Designing a minibinder against a Janibacter DUF6318 protein

A tryptophan on one of the target's strands lies among nonpolar side chains, next to a helix that carries both small and polar residues. This patch, on a DUF6318 family protein from Janibacter, is the site for an 84-residue minibinder. The target sequence may represent a single domain.

Target: MPSDLPEAAREETKEGAAAFGKYYFIQFGEATRTGDTSTIEMLDSADCPVCRDGVENINEDTQKGWTRSKNPYSVTDVQATKRPDEGFKVSMQVKVAAHKRLDSKGQSNGNIKATRYTLTEHVVWVGGKWQIPDWIAT

Starting binder: MTKEEAIRKAARTVYDWSQEGPPPAGDPMDRMRLQVLLSAHLGDGARVVRRMEREARRLFRAGLSEEEKLAALEEAAREADRER

The predicted pose of the binder on its target:
Amino acid sequence: MPSDLPEAAREETKEGAAAFGKYYFIQFGEATRTGDTSTIEMLDSADCPVCRDGVENINEDTQKGWTRSKNPYSVTDVQATKRPDEGFKVSMQVKVAAHKRLDSKGQSNGNIKATRYTLTEHVVWVGGKWQIPDWIAT
Amino acid sequence: MTKEEAIRKAARTVYDWSQEGPPPAGDPMDRMRLQVLLSAHLGDGARVVRRMEREARRLFRAGLSEEEKLAALEEAAREADRER
């Protein structure tokens, strides 16, 4: 697990699920900014197709040397609810700040407009740590 | 929504993103939302979106109207769906 994982996320609790779910998404934003997907790949499940799609989307930019001017994501209303089948549903409201995409020379080659959505994650506790087998933005 | 309505929405979305910079453009999460929408109606939405973005890059240099570009993007989605 990453060294900066919040202490709450190191425990199998509702609060831990919420902390992990938020951490994963903020790290997804950092991966989007820098092109370094190593952290989110450490956090996801081997059987998470949407996680693979997200990493692949970031890698397309990285292959061109494209980054973002900042991590544009901020979250509010993080809530965890025990699922009837396994683990927790973690929901949050996401705001995406307007920002720029930067090319390999550090120059702007795209404007990303502000937007917002609801993120819903399925998180599970397996082998003493959280995993994320699925998520959806609506 | 119907498959054709999903295709029209996807074309509008990719067109609008391409006005802000060379594809792929837009927020990665919005791109993934479009991929999910298209997967519900056409299958393999990630591949369909990538095909549409390739077409948008070609269309950027074309002297075509907005309507013509939207129609071309819709056809790119249909072509990708037929190639599955």
């Amino acid at each position: 697990m990453p060294s900066d994982l919040p202490e709450a996320a190191r425990e199998e609790t509702k609060e831990g699920a919420a902390a992990f779910g938020k951490y994963y998404f903020i790290q997804f934003g950092e991966a989007t900014r820098t092109g370094d997907t190593s952290t989110i790949e450490m956090l996801d499940s081997a059987d998470c197709p949407v996680c693979r799609d997200g990493v692949e989307n970031i890698n397309e930019d990285t292959q061109k040397g494209w980054t973002r001017s900042k991590n544009p994501y901020s979250v509010t209303d993080v809530q965890a609810t025990k699922r009837p089948d396994e683990g927790f549903k973690v929901s949050m409201q996401v705001k995406v700040a307007a920002h720029k995409r930067l090319d390999s020379k550090g120059q702007s080659n795209g404007n990303i407009k502000a937007t917002r959505y609801t993120l819903t994650e399925h998180v599970v506790w397996v082998g003493g740590k959280w995993q994320i087998p699925d998520w959806i933005a609506t | 929504m119907t498959k054709e309505e999903a295709i029209r929405k996807a074309a509008r979305t990719v067109y609008d993103w391409s006005q802000e910079g060379p594809p792929p453009a837009g927020d990665p999460m919005d791109r993934m939302r479009l991929q999910v929408l298209l997967s519900a109606h056409l299958g393999d939405g990630a591949r369909v979106v990538r095909r549409m973005e390739r077409e948008a890059r070609r269309l950027f240099r074309a002297g075509l109207s907005e309507e013509e570009k939207l129609a071309a993007l819709e056809e790119a989605a249909r072509e990708a769906d037929r190639e599955r």

Every structure and outcome here is computed, so effects on binding are a model's presumably reasonable guesses, not measurements.

At the start, the binder's second helix sets M29 and M32 against that tryptophan, target W135. The preceding loop reaches target W66 and R101, and the first helix meets target N111. Each trial mutates the current lead and is compared with it.

1. What do E20->S and A25->E do to the starting binder? It ranks worse and remains unchanged as the current lead. Binder E20, in the first helix, makes a backbone hydrogen bond with target N111 and leans on K113, while loop residue A25 grazes target R101. The mutant cannot be placed reliably, so there are no new contacts to explain the loss.

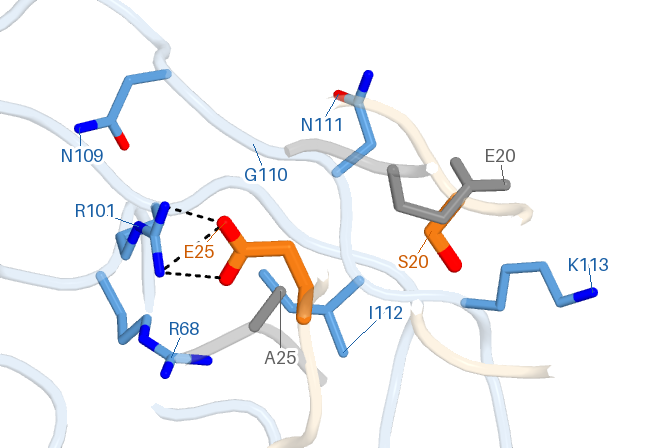
E20->S and A25->E near target R101, N111 and K113, with old side chains gray, new ones orange and target residues blue. Throughout, dashed lines are the polar contacts of just the one model drawn; a bond that most other predictions lack is treated as absent in the text.

2. How do P28->F and L37->F fare in the second helix? The modelled interface improves, and both are carried forward. Binder P28 rests on target T32 and R68, whereas the phenylalanine lies against the target's F28, V50, D53, G54, N57 and W135. Having no side chain, G54 plausibly leaves room for a flat ring. Binder D27 also gains a salt bridge to target R68. Position 37 makes no lasting target contact either way, so position 28 is the likelier cause, though it is not tested alone.

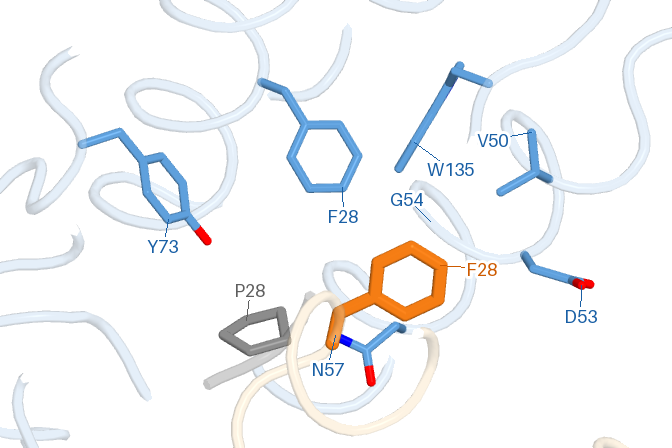
P28->F with target F28, V50, G54, N57 and W135.

3. What comes of the loop mutations P24->D and D27->E? The ranking is essentially unchanged, and neither is kept. Position 24 only skims the target before and after. The longer E27 preserves the salt bridge to target R68, trading a hydrogen bond with Y73 for contact with I112. Retaining the charge pair may be why the change is tolerated.

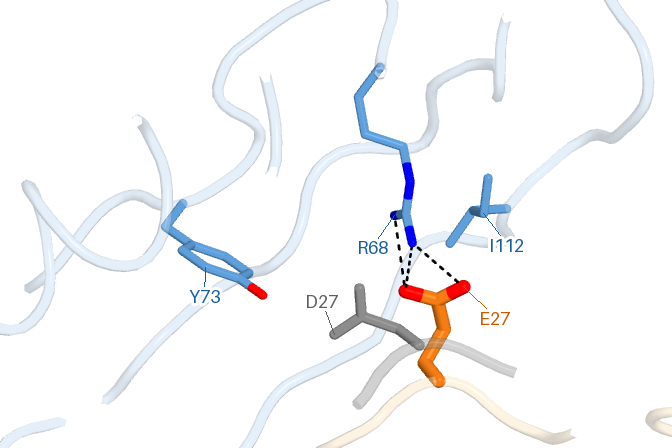
D27->E with target R68, Y73 and I112.

4. What about M32->I on its own? The predicted gain is large, and this design becomes the current lead. Both side chains touch target V50, W135, I136 and A137, so the contacts alone do not explain the size of the effect. A stiffer, branched isoleucine may fit this nonpolar surface more snugly than flexible methionine. Binder R31 also recovers a hydrogen bond to target N57 that was lost in trial 2.

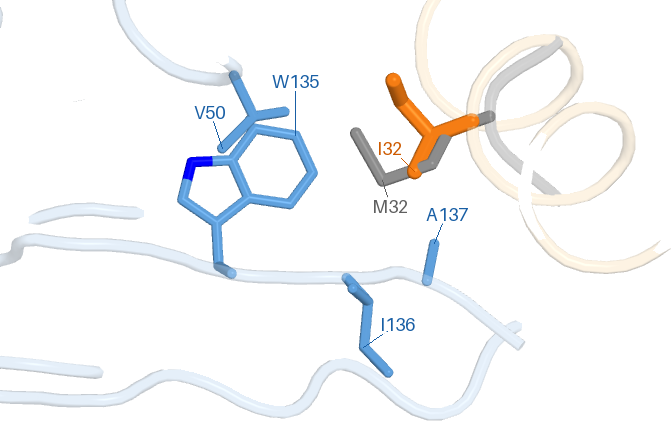
M32->I with target V50, W135, I136 and A137.

5. How does the loop respond to P22->S and A25->Q? The design ranks far lower, so the current lead stays. Binder P22 sits against target W66 and N109 and hydrogen-bonds through its backbone to R101; serine offers only a backbone bond with N109. Q25 gains a hydrogen bond to target D61, but binder P24 loses its backbone bond to R101. Removing a proline may loosen the loop, though the two mutations cannot be separated.

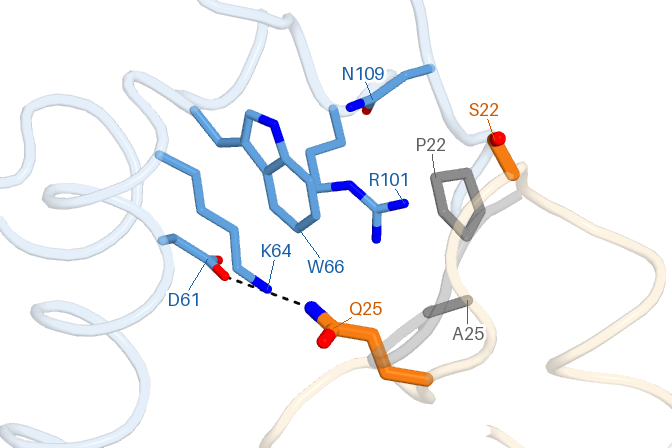
P22->S and A25->Q with target D61, W66, R101 and N109.

6. What happens with E20->Y and D30->G? The pair is computed to be strongly unfavorable and is dropped. Binder Y20 keeps the backbone bond with target N111 and adds a hydrogen bond to K113. In the second helix, D30 just brushes target T115, whereas G30 bonds through its backbone to Y117. Despite these additions, binder D27 loses its polar links to target R68 and Y73. Glycine may also weaken the helix.

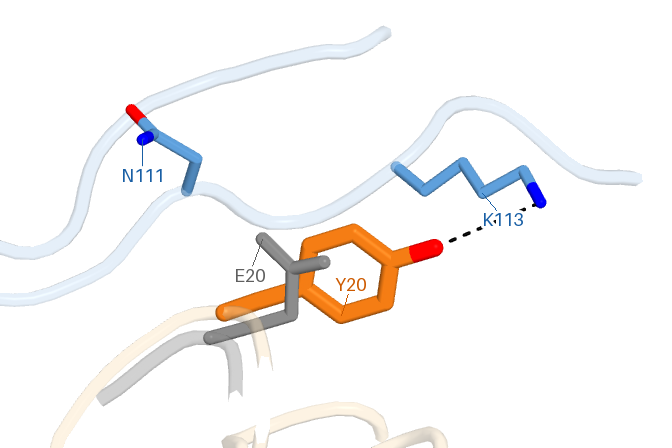
E20->Y with target N111 and K113.

7. Where does P23->A leave the design? It ranks lower and is not retained. The loop proline makes only glancing contact with target K64 and W66, and alanine settles more firmly against W66. However, the backbone bond from binder P22 to target R101 disappears, and one forms from binder G26 instead. P23 probably matters more for loop shape than for direct contact.

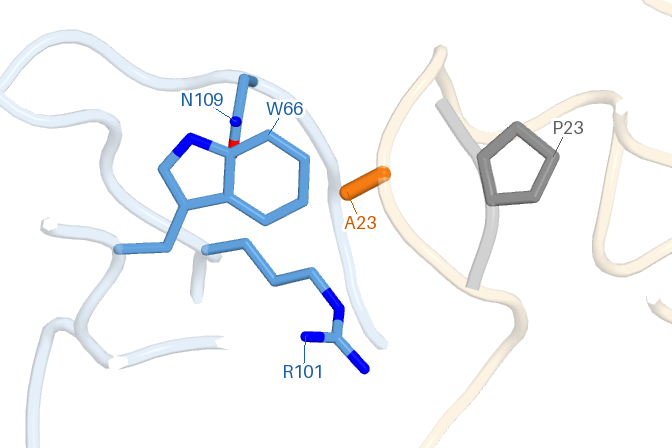
P23->A with target W66, R101 and N109.

8. What is the effect of R31->M in the second helix? The design ranks about level with the current lead, which keeps its arginine. Binder R31 hydrogen-bonds to target N57, while methionine scarcely reaches it. That bond seems to contribute little, perhaps because water can satisfy the same groups.

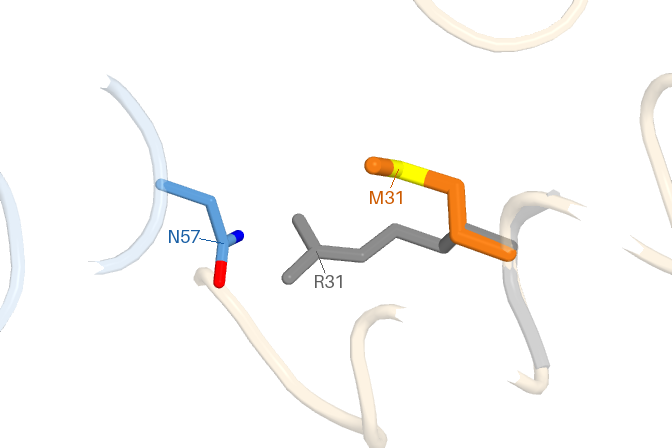
R31->M with target N57.

9. How does I32->T compare? The modelled interface deteriorates sharply, and isoleucine stays. Threonine is also branched, but smaller and polar. It keeps contact with target W135 and hydrogen-bonds to N57, while giving up V50, I136 and A137. The binder's F28 picks up target T32 and I58, suggesting that it moves. Position 32 appears to need nonpolar bulk more than a hydrogen bond.

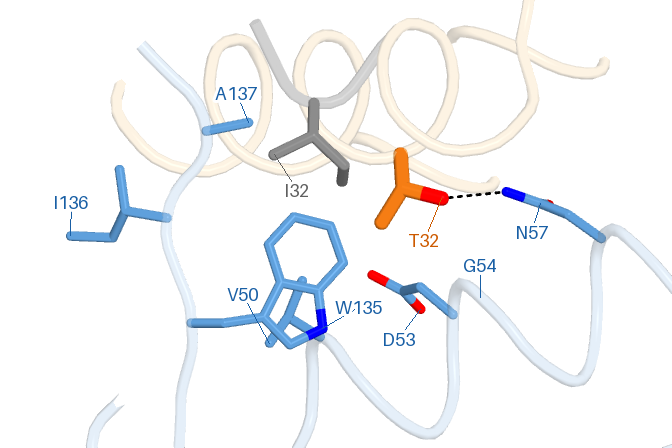
I32->T with target V50, N57, W135, I136 and A137.

10. And R33->L, one residue along the helix? This gives a large predicted loss and is discarded. Binder R33 hydrogen-bonds to the backbone of target R116 and lies along A137 and T138. Leucine touches Y117 and A137 but cannot make that bond, and binder D27 loses its salt bridge to target R68. Arginine's long chain and charged tip seem to suit this stretch of strands.

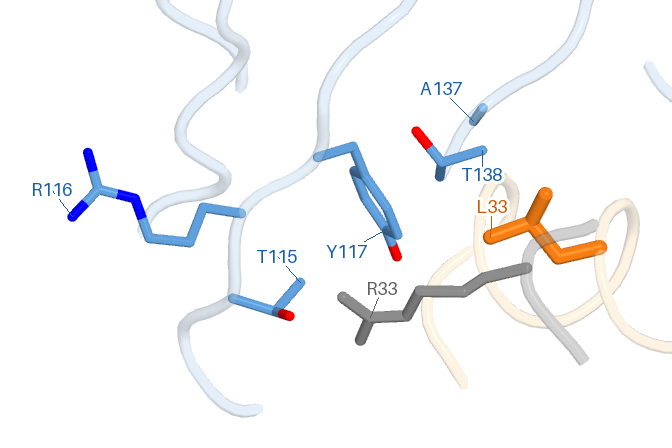
R33->L with target R116, Y117, A137 and T138.

11. What follows from F28->P together with R33->Q? The design ranks far worse, and both are left behind. The restored proline returns to target T32 and R68, abandoning the surface around G54 and W135. Binder Q33 keeps only target A137, without the bond to R116. Either mutation could be responsible, in keeping with trials 2 and 10.

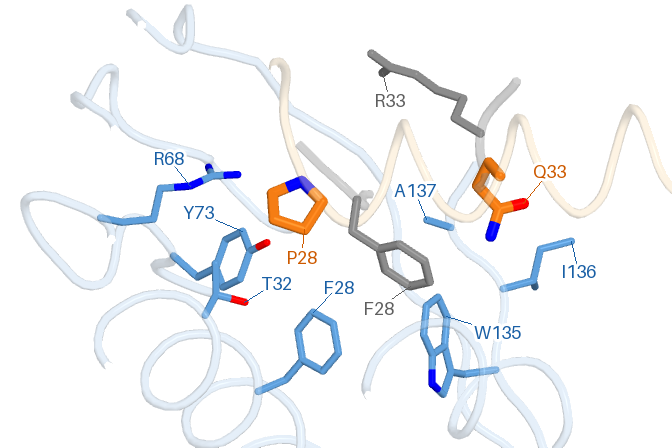
F28->P and R33->Q with target T32, R68, W135 and A137.

12. What does E20->W do by itself? It is computed to be highly unfavorable, so glutamate remains. Binder W20 keeps the backbone bond with target N111 and adds contact with K113. Elsewhere, binder P22 leaves target W66, and binder R31 and R33 lose their hydrogen bonds to target N57 and R116. Serine and tyrosine here also appear in lower-ranked designs, so the negative charge near target K113 may be useful, although no salt bridge is seen.

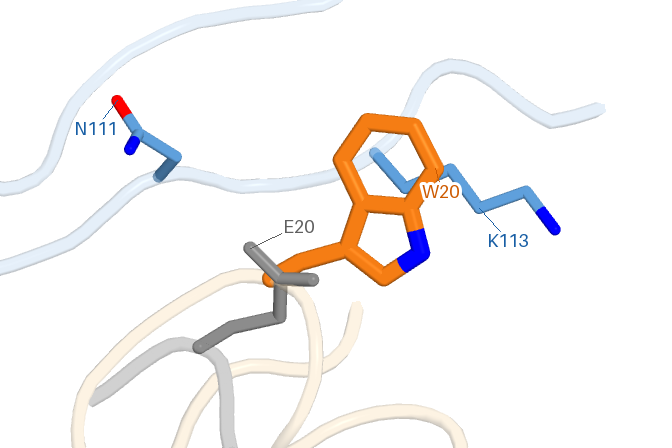
E20->W with target N111 and K113.

13. How does P23->A perform when paired with D30->S? The pair ranks much lower and is not adopted. The binder shifts on the target: A23 now meets target W66 and N109, while binder P22 loses W66 and its bond to R101. S30, like the aspartate, hardly contacts the target. The loop disturbance echoes trial 7, and the larger drop hints that D30 matters for reasons its contacts do not show.

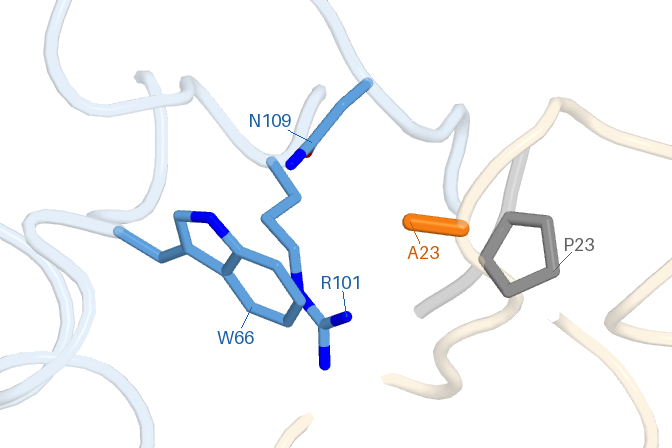
P23->A with target W66, R101 and N109, the old binder laid onto the new pose.

14. What results from M29->V and E53->R? The design ranks higher and becomes the current lead, with both mutations. Binder V29 retains methionine's contacts with target F25, Y117 and W135, losing Y73, so a compact nonpolar residue seems sufficient among these rings. Position 53, in the third helix, has no persistent target contact before or after. Its glutamate lies near target E60 in the starting model, so arginine might ease repulsion, but neither mutation can take the credit alone.

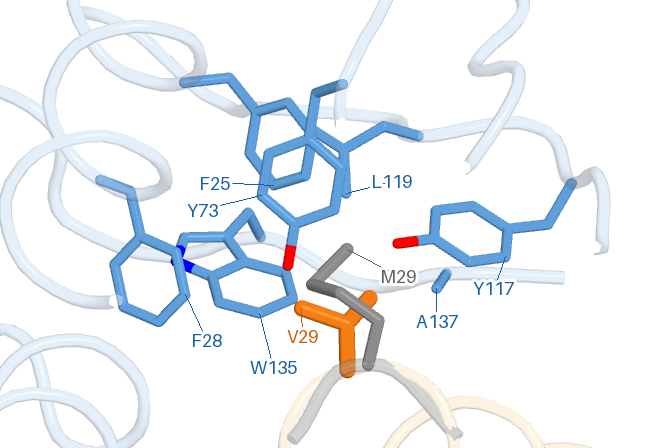
M29->V with target F25, Y73, Y117 and W135.

15. How do F28->H and I32->V compare with the current lead? The predicted loss is large, and neither is kept. The more polar histidine leaves target V50, G54 and W135 for T32, I58 and R68, with a backbone bond to N57. Binder V32 still touches target V50 and W135 and adds D53. The salt bridge from binder D27 to target R68 breaks. The displaced ring is the more visible change, but valine's smaller size may contribute.

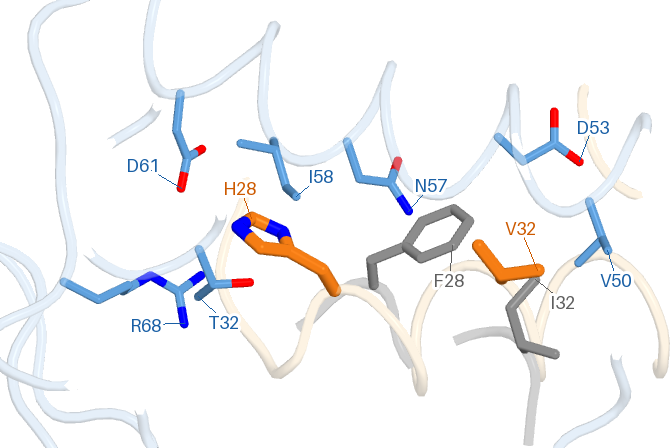
F28->H and I32->V with target T32, V50, N57, I58 and R68.

16. What do P23->G and F28->L bring? The modelled interface deteriorates greatly, and the current lead stands. The binder shifts, with L28 touching the target's F28, T32, I58 and R68 but no longer G54 or W135. Binder G23 grazes target R101 instead of W66, and binder P22 loses its bond to R101. Leucine may be a poor substitute for a flat ring, but the more flexible loop could also explain the result.

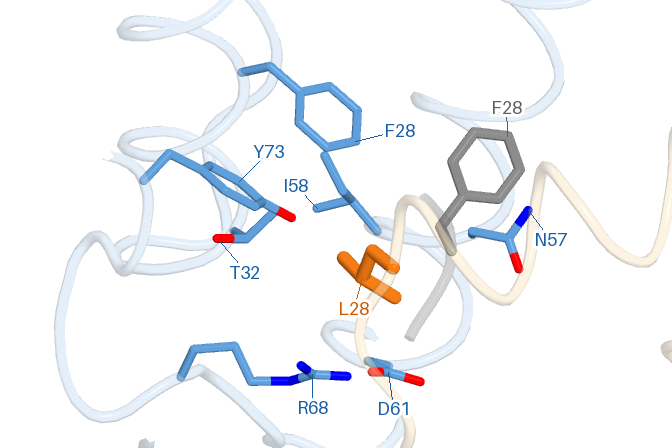
F28->L with target F28, T32, I58 and R68.

The best design overall comes from trial 14 and carries P28->F, M29->V, M32->I, L37->F and E53->R. It ranks far better than the start, and its interface is predicted with confidence.

Final binder: MTKEEAIRKAARTVYDWSQEGPPPAGDFVDRIRLQVFLSAHLGDGARVVRRMRREARRLFRAGLSEEEKLAALEEAAREADRER

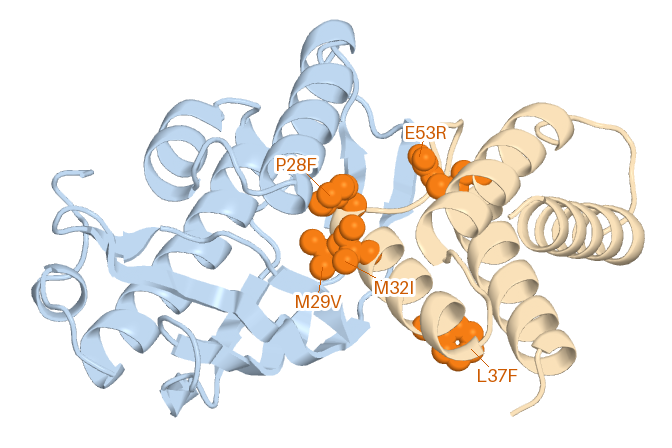
The final complex, with the target pale blue, the binder pale orange and side chains that differ from the start as orange spheres.

For this target, the predictions favor a nonpolar cluster from the binder's second helix around target W135. That means phenylalanine at binder position 28 beside target G54, isoleucine at 32 against V50, and a nonpolar residue such as valine at 29 against F25 and Y117. Around the cluster they favor arginine at binder position 33, an acidic residue at 27 facing target R68, glutamate at 20, and prolines at 22 and 23 to hold the loop by target R101. Binder positions 24 and 31 look more tolerant.

The predictions argue against a small polar residue at 32, an aromatic at 20, a loosened loop and, less directly, replacing binder F28 or D30. An extra hydrogen bond or contact is no sign of progress when it comes with the loss of these central interactions.